Side-chain edits in a nanobody directed at an S26 family signal peptidase

The target is an S26 family signal peptidase from Gammaproteobacteria, possibly a single domain of it: MPLRLFRVTGHSMCPYLNDGDYVVTRRCTADALREGDVIAVAHQRLGPIIKRIAAIQAGHTLQLAGDNSAASTASECIGAVPGASVLGRVVWRIRR

The starting binder is a nanobody (VHH): EVQLVESGGGLVQAGGSLRLSCVASGIGAGLDNAAWYRQPPGNERDWVATILDDEAYYADSVKGRFTVSRDNAKNTLYLQMNSLEPEDTATYYCWDVLRKIWGQGTLVTVSS

This is the structural model for those sequences.
């Protein structure tokens, strides 16, 4: 299973991930995803972003949220994403 | 079971170089996805470098001075450390990313 490294930017996943942290993700199929998983997703407009799965709807449509409620109020503006856009599930955090 | 054993630590003067090794042994052993961490005396473990397949990544504090590499034939991960500073003094650990196992560590002391 291929692993990838992503650099975390911004504060939407604080305190779980801080700006400048890295995550290592493992590629996974949409049906392996669970609520609470932290994922890297290829967003159509924003490119790669890192968010938590808040809910999984029919057809593997994912509702995403950040962990920082103060910075994440606007994260519901990201919209639902298809499970096929997931680049990987976080399996390891490299914290500063 | 897979075991990781680090070696190559020792005492070196500032500006010097040292190469650490991490040998993986056991059934199914491999180091395709591995990392180096270090724990300075009295401090938490800090990330140093990661290799994921053929891609290497480094902490800012060691970029340009340290190089991670792997010899698949020997199931061995290396950390080449150049231009060593006293701040590099630590016990260095090998970490298998997917198996989530640590080696026992090898002590590096950099004297001024």
């Amino acid at each position: 299973m291929p692993l990838r490294l992503f650099r975390v930017t911004g504060h939407s996943m604080c305190p779980y991930l801080n700006d400048g942290d890295y995550v290592v993700t493992r590629r996974c199929t949409a049906d392996a995803l669970r609520e609470g998983d932290v994922i890297a997703v290829a967003h159509q407009r924003l490119g790669p972003i890192i968010k938590r799965i808040a809910a999984i709807q029919a057809g593997h449509t994912l509702q995403l949220a950040g962990d920082n409620s103060a910075a994440s109020t606007a994260s519901e503006c990201i919209g639902a994403v298809p499970g096929a856009s997931v680049l990987g599930r976080v399996v390891w955090r490299i914290r500063r | 079971e897979v075991q990781l054993v680090e070696s190559g630590g020792g005492l070196v003067q500032a500006g010097g170089s040292l190469r650490l090794s991490c040998v993986a042994s056991g059934i199914g052993a491999g180091l395709d996805n591995a990392a180096w961490y270090r724990q300075p005396p009295g401090n938490e473990r800090d990330w140093v470098a990661t290799i994921l397949d053929d891609e290497a990544y480094y902490a800012d504090s060691v970029k340009g001075r340290f190089t991670v590499s792997r010899d698949n034939a020997k199931n061995t991960l290396y950390l080449q450390m150049n231009s060593l500073e006293p701040e590099d003094t630590a016990t260095y650990y090998c970490w298998d990313v997917l198996r989530k196992i640590w080696g026992q560590g090898t002590l590096v002391t950099v004297s001024s």

Both chains are numbered sequentially, without an antibody numbering scheme. All structures and binding outcomes described here are computed, and none is measured.

The site is a largely nonpolar strand surface formed by target L3, R4, L5, Y22, V24, R26 and V91 to I94, adjoined by loop residues R95 and R96. In the starting design, binder N33 (CDR1) and L98 (CDR3) rest on target L3. In CDR2, L52 covers target L3, R4 and V24, while Y57 meets L5. Binder W95 and V97 (CDR3) lie against target W92, as does framework Y37, which also hydrogen-bonds to it. Framework W47 contacts target Y22 and I94. A script chooses the edits, and each trial is made from and compared with the incumbent, the best design so far.

Trial 1. V97A/L98E is expected to reduce affinity greatly. The CDR3 side chains being replaced rest on target W92 and L3, respectively, and the variant has no reliable pose. Alanine offers less surface to the tryptophan, and glutamate brings charge to a nonpolar contact, so either could be responsible. The starting design remains the incumbent.

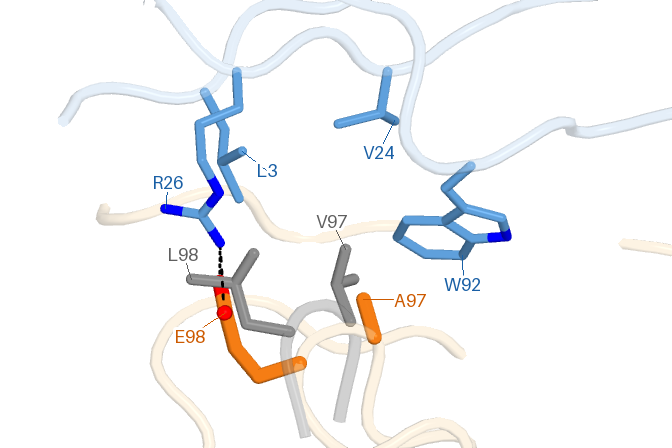
V97A/L98E is shown with target L3, V24, R26 and W92, with old side chains gray, new ones orange and target residues blue. Each close-up shows one of several predicted models, with close polar atoms joined by dashes; a bond that most other predictions lack is treated as absent in the text.

Trial 2. Y57I/V97Y is expected to enhance affinity. In CDR2, I57 keeps the contact with target L5 and adds Y22. In CDR3, Y97 reaches target V24 as well as W92, and binder W102 also settles against W92. Broader nonpolar packing probably explains the gain, although the two contributions cannot be separated. Both edits pass into the new incumbent.

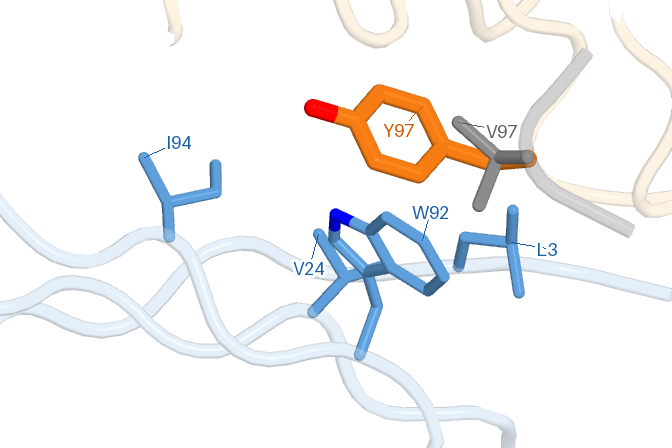
V97Y is shown with target L3, V24, W92 and I94.

Trial 3. L98Y/K100R is inferior by the score. Position 98 trades its packing on target L3 for a backbone hydrogen bond to R7. Position 100 in CDR3, previously without a stable contact, forms a salt bridge with target D19 but lies near the like-charged R7. The binder shifts, losing Y37's packing on target W92, L52's on V24 and D60's salt bridge with R96. These losses apparently outweigh the new polar contacts.

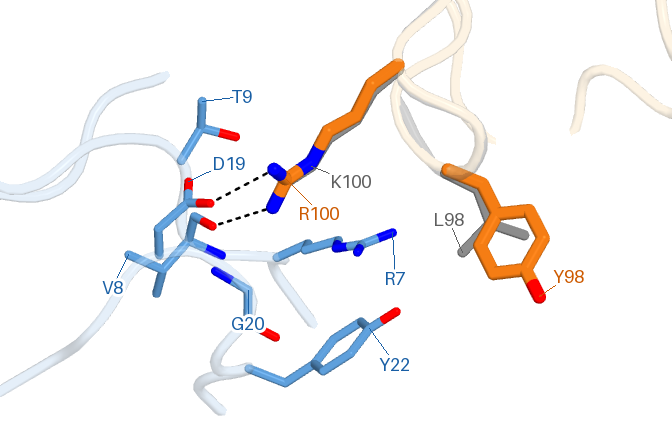
L98Y/K100R is shown with target R7, T9, D19 and Y22, the old binder superposed on the new pose.

Trial 4. D53M/E55I is expected to reduce affinity sharply. In the incumbent's CDR2, D53 only grazes target L3, and E55 lies against L5. Nonpolar replacements might seem suited to these leucines, yet the variant cannot be placed with confidence. The old contacts do not explain this result.

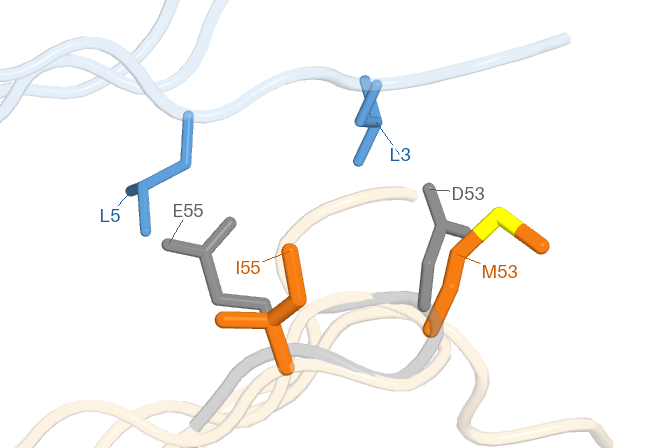
D53M/E55I is shown with target L3 and L5, the variant overlaid on the earlier pose.

Trial 5. By the score, Y97F/L98Y is inferior to the incumbent. F97 still covers target V24 and W92. Y98 stays on target L3 and adds a hydrogen bond to the backbone of M1, while binder W47 picks up target Y22. The contacts give no reason for the decline, which could stem from the missing hydroxyl at 97 or the extra bulk at 98.

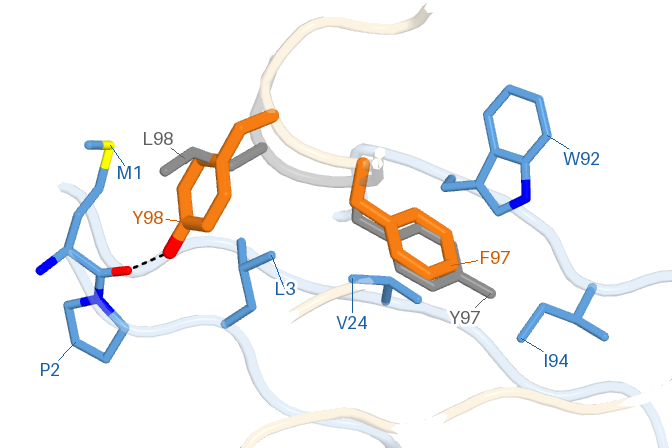
Y97F/L98Y is shown with target M1, L3, V24 and W92.

Trial 6. E55Y/Y97A is expected to reduce affinity substantially. No dependable pose emerges. Alanine is too short to span target V24 and W92 as Y97 does, which is a likely cause, but the ring that replaces E55 beside target L5 may also contribute.

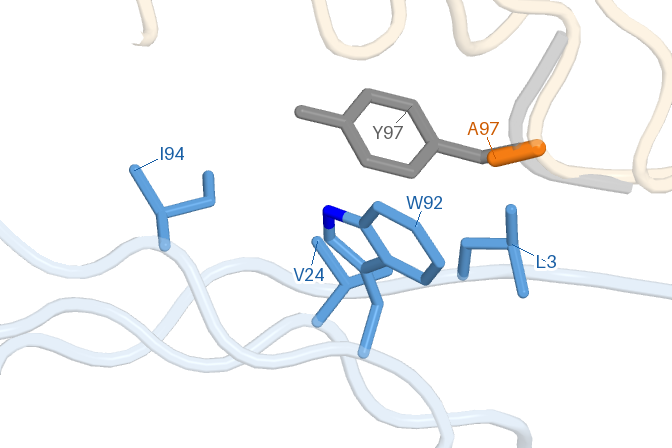
Y97A is shown with target L3, V24, W92 and I94, the variant overlaid on the earlier pose.

Trial 7. Y97V/K100N proves far inferior by the score. The variant's placement is uncertain. Since K100 has no lasting contact with the target, suspicion falls on the loss of Y97 from target V24 and W92, though an effect of N100 on the shape of CDR3 is possible.

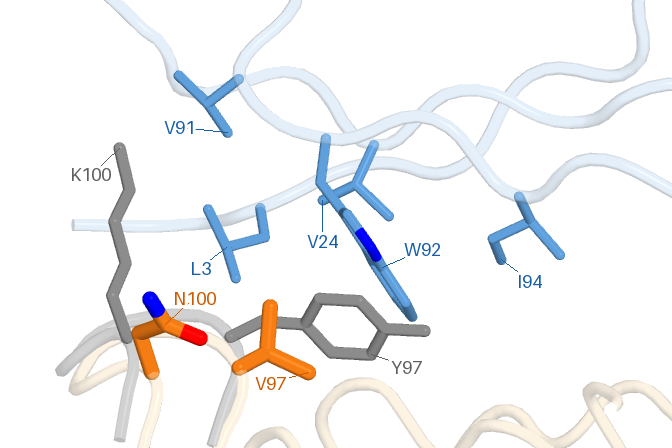
Y97V/K100N is shown with target L3, V24, W92 and I94.

Trial 8. For N33D/T50K, affinity is expected to be much reduced. Binder N33 packs against target L3, and T50 in CDR2 against I94. Both edits introduce charge where a neutral side chain meets a nonpolar one. The cost of burying those charges may be why no credible pose is found.

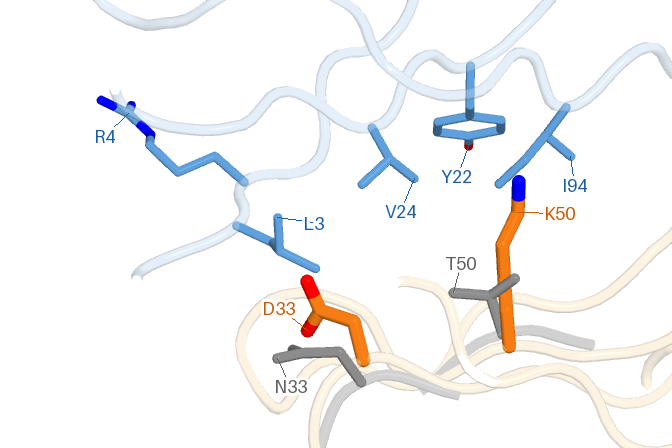
N33D/T50K is shown with target L3, R4, Y22, V24 and I94, the variant overlaid on the earlier pose.

Trial 9. I57L/Y97V is markedly inferior by the score, and its pose is unresolved. Leucine preserves the size of I57, which contacts target L5 and Y22, but branches differently. Valine again removes the ring from target V24 and W92. The edit shared with trial 7 implicates position 97 without clearing L57.

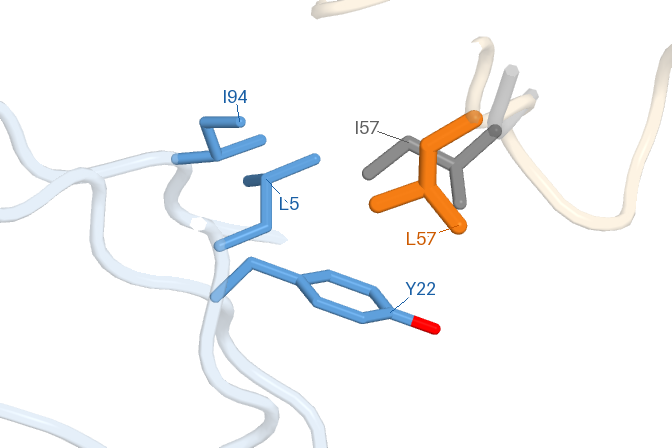
I57L is shown with target L5, Y22 and I94.

Trial 10. I57Y/K100R is expected to reduce affinity considerably. Although Y97 is retained, the variant has no well-defined pose. In the starting design, Y57 meets target L5 without the Y22 contact that isoleucine makes, so the reversal may impair the fit. However, K100R also accompanies the decline in trial 3 and may share the blame.

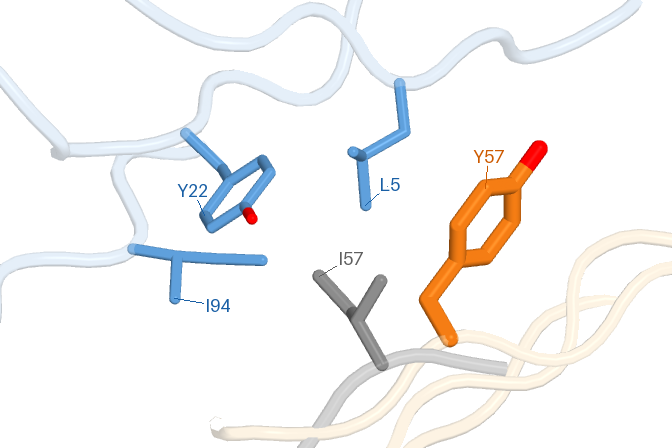
I57Y is shown with target L5, Y22 and I94.

Trial 11. The score ranks E55W/K100F as far inferior. The binder adopts another pose, with W55 on target R4, R27 and L87 instead of L5, and the formerly unengaged position 100 on target R7 and T9. Large aromatic side chains can find packing partners elsewhere, and here they seem to favor a poorer arrangement.

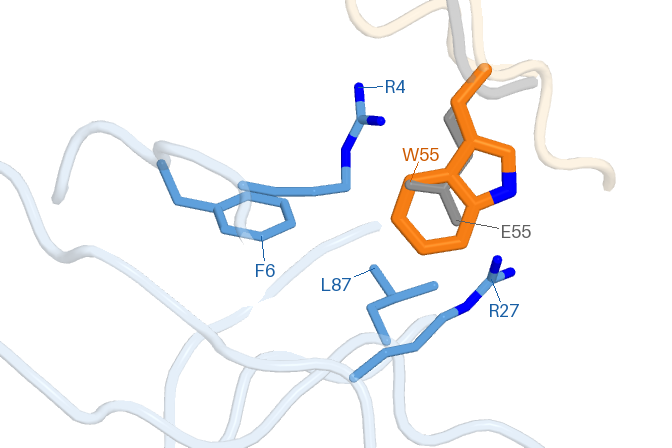
E55W is shown with target R4, F6, R27 and L87, the old binder superposed on the new pose.

Trial 12. T50N/Y97W is expected to reduce affinity severely. No pose can be trusted. Asparagine removes the threonine methyl group beside target I94, and tryptophan may be too broad for the space that tyrosine occupies on target V24 and W92. Either change could disturb the packing.

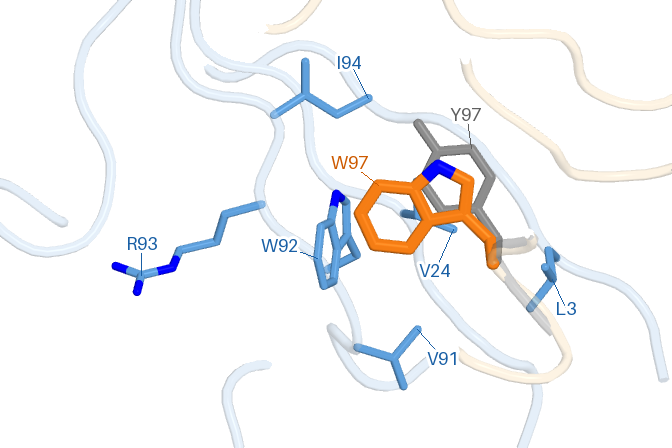
Y97W is shown with target L3, V24, W92 and I94, the variant overlaid on the earlier pose.

Trial 13. W95L/Y97F comes out inferior by the score. Both CDR3 residues still touch target W92, and F97 keeps V24, but the salt bridge between binder D60 and target R96 disappears. Leucine offers less surface than tryptophan and may seat the binder slightly differently. Y97F, shared with trial 5, could also carry a cost.

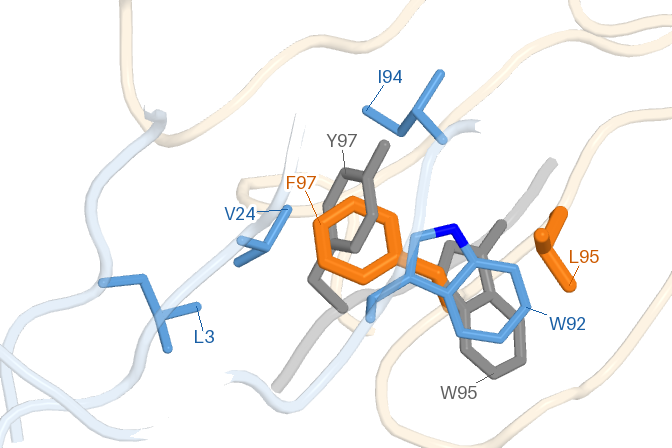
W95L/Y97F is shown with target L3, V24, W92 and I94.

Trial 14. N33I/Y97F is expected to reduce affinity strongly. The contacts of N33 with target L3 and of Y97 with V24 and W92 give way to an uncertain pose. Because F97 keeps its contacts in trials 5 and 13, N33I is the likelier source of the added damage, perhaps because a branched side chain fits this part of CDR1 poorly.

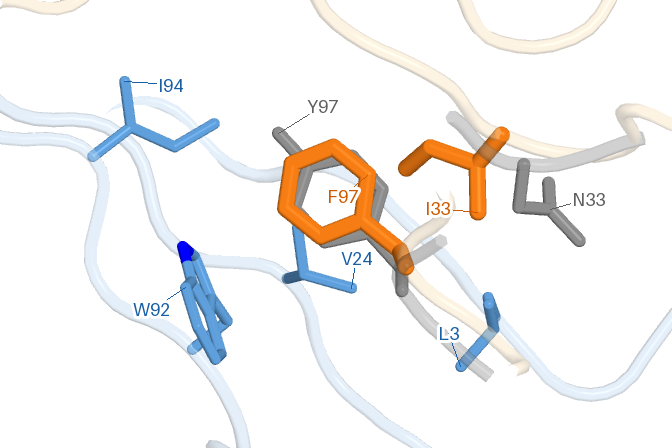
N33I/Y97F is shown with target L3, V24, W92 and I94.

Trial 15. T50M/E55L is much inferior by the score. The binder docks differently: position 50 leaves target I94 for A42, and position 55 leaves L5 to brush R4 and L87. As in trial 11, a hydrophobic residue at 55 accompanies relocation, suggesting that glutamate helps define the orientation, although the longer M50 may also interfere.

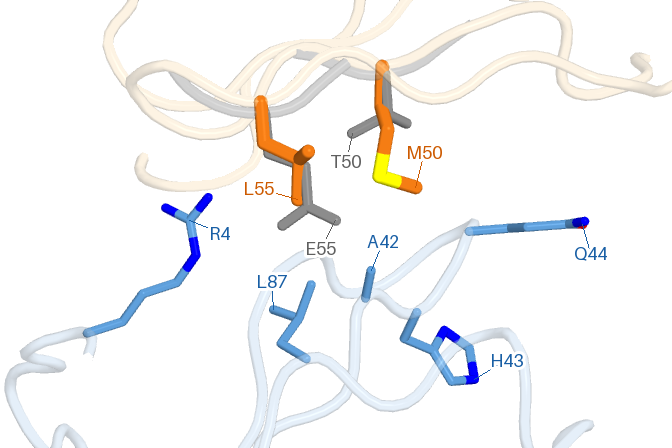
T50M/E55L is shown with target R4, A42, H43 and L87, the old binder superposed on the new pose.

Trial 16. With L52V/L98N, affinity is expected to be enhanced. V52 retains target L3, R4 and L5 but releases V24, which Y97 also covers. N98 only skims target L3 and R26, while binder T50 gains L5. The shorter valine may let CDR2 sit closer, and a neutral amide may suit the edge near R26, but neither effect is isolated. Both edits join Y57I/V97Y in the new incumbent.

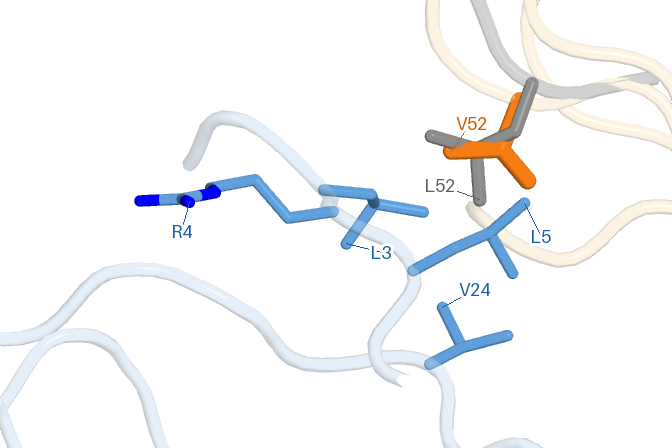
L52V is shown with target L3, R4, L5 and V24.

Trial 17. I57F/W95I is far inferior by the score. F57 keeps target L5 but loses Y22, and I95 remains on W92. Binder E55 leaves target L5, while binder W47 and K100 gain Y22 and W92, respectively. These gains apparently cannot offset a ring that fits less well at 57, a smaller surface at 95, or both.

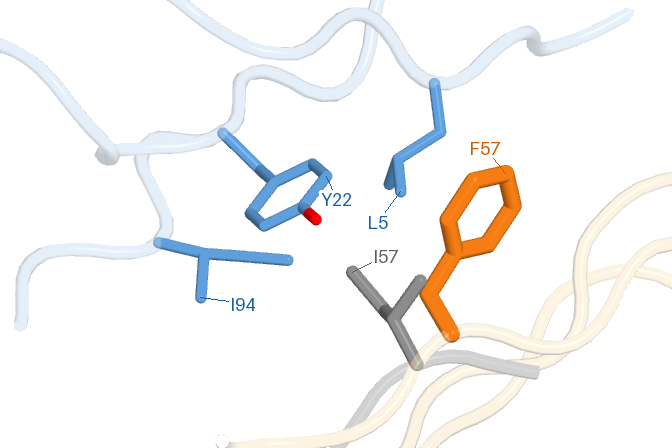
I57F is shown with target L5, Y22 and I94.

Trial 18. I57Y/Y97V is expected to reduce affinity by a wide margin. It undoes trial 2, removing the residues that span target L5 and Y22 and target V24 and W92, and leaves no convincing pose. V52 and N98 therefore seem unable to sustain the interface without at least one of those earlier edits.

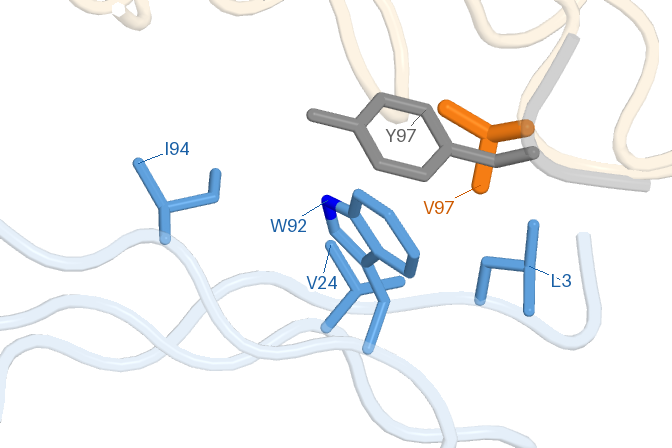
Y97V is shown with target L3, V24, W92 and I94.

Trial 19. Y97V/N98D is greatly inferior by the score. D98 turns the light contact with target R26 into a salt bridge, but V97 touches L3 instead of V24 and W92, and binder T50 loses target L5. The charge pair apparently does not compensate for the lost packing, though its own value remains unknown.

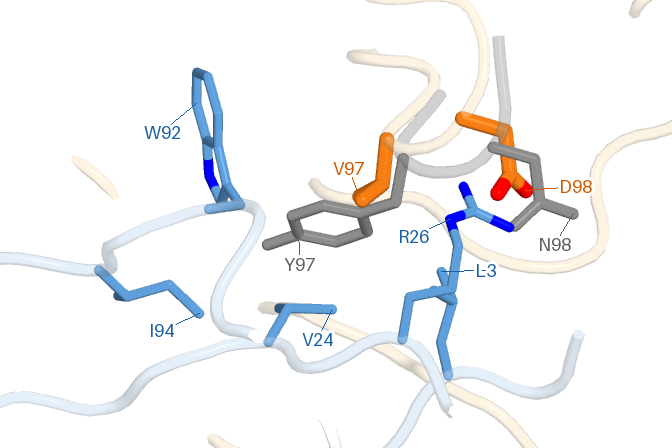
Y97V/N98D is shown with target L3, V24, R26, W92 and I94.

The best design overall comes from trial 16 and carries L52V/Y57I/V97Y/L98N: EVQLVESGGGLVQAGGSLRLSCVASGIGAGLDNAAWYRQPPGNERDWVATIVDDEAIYADSVKGRFTVSRDNAKNTLYLQMNSLEPEDTATYYCWDYNRKIWGQGTLVTVSS

It is far superior to the starting design by the score, and its interface is predicted with moderate confidence.

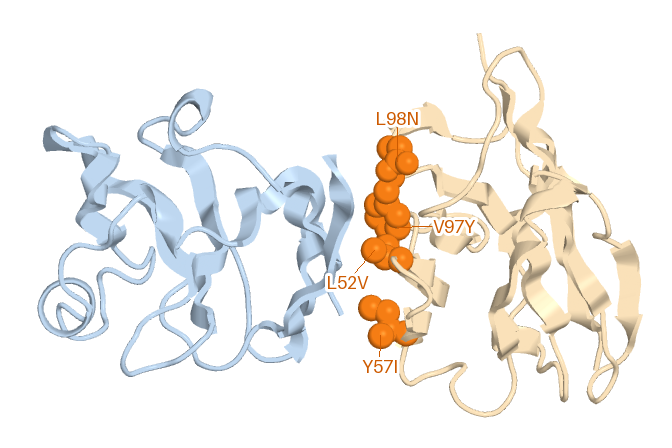
The final complex is shown with the target pale blue, the binder pale orange and side chains that differ from the start as orange spheres.

The predictions favor a binder that covers two nonpolar patches, although paired edits leave each positional preference an inference. Around target W92, they favor the aromatic binder residues Y37, W95, Y97 and W102, with Y37 adding a hydrogen bond and Y97 extending to target V24. Every variant replacing Y97 or W95 ranks lower. Along target L3 to L5, Y22 and I94, they favor compact side chains in CDR2, namely T50, V52 and I57, supported by binder W47 on I94 and N33 on L3. At the margins, they favor neutral N98, glutamate at 55 and retention of K100. Binder D60 pairs with target R96, though the like-charged binder K63 lies close by.

The changes to avoid, on this computed evidence, are small side chains at 97, aliphatic ones at 95, rings at 57, hydrophobic residues at 55, and charges at 33 and 50. New hydrogen bonds and salt bridges at the periphery are not predicted to repay lost packing on the central strands.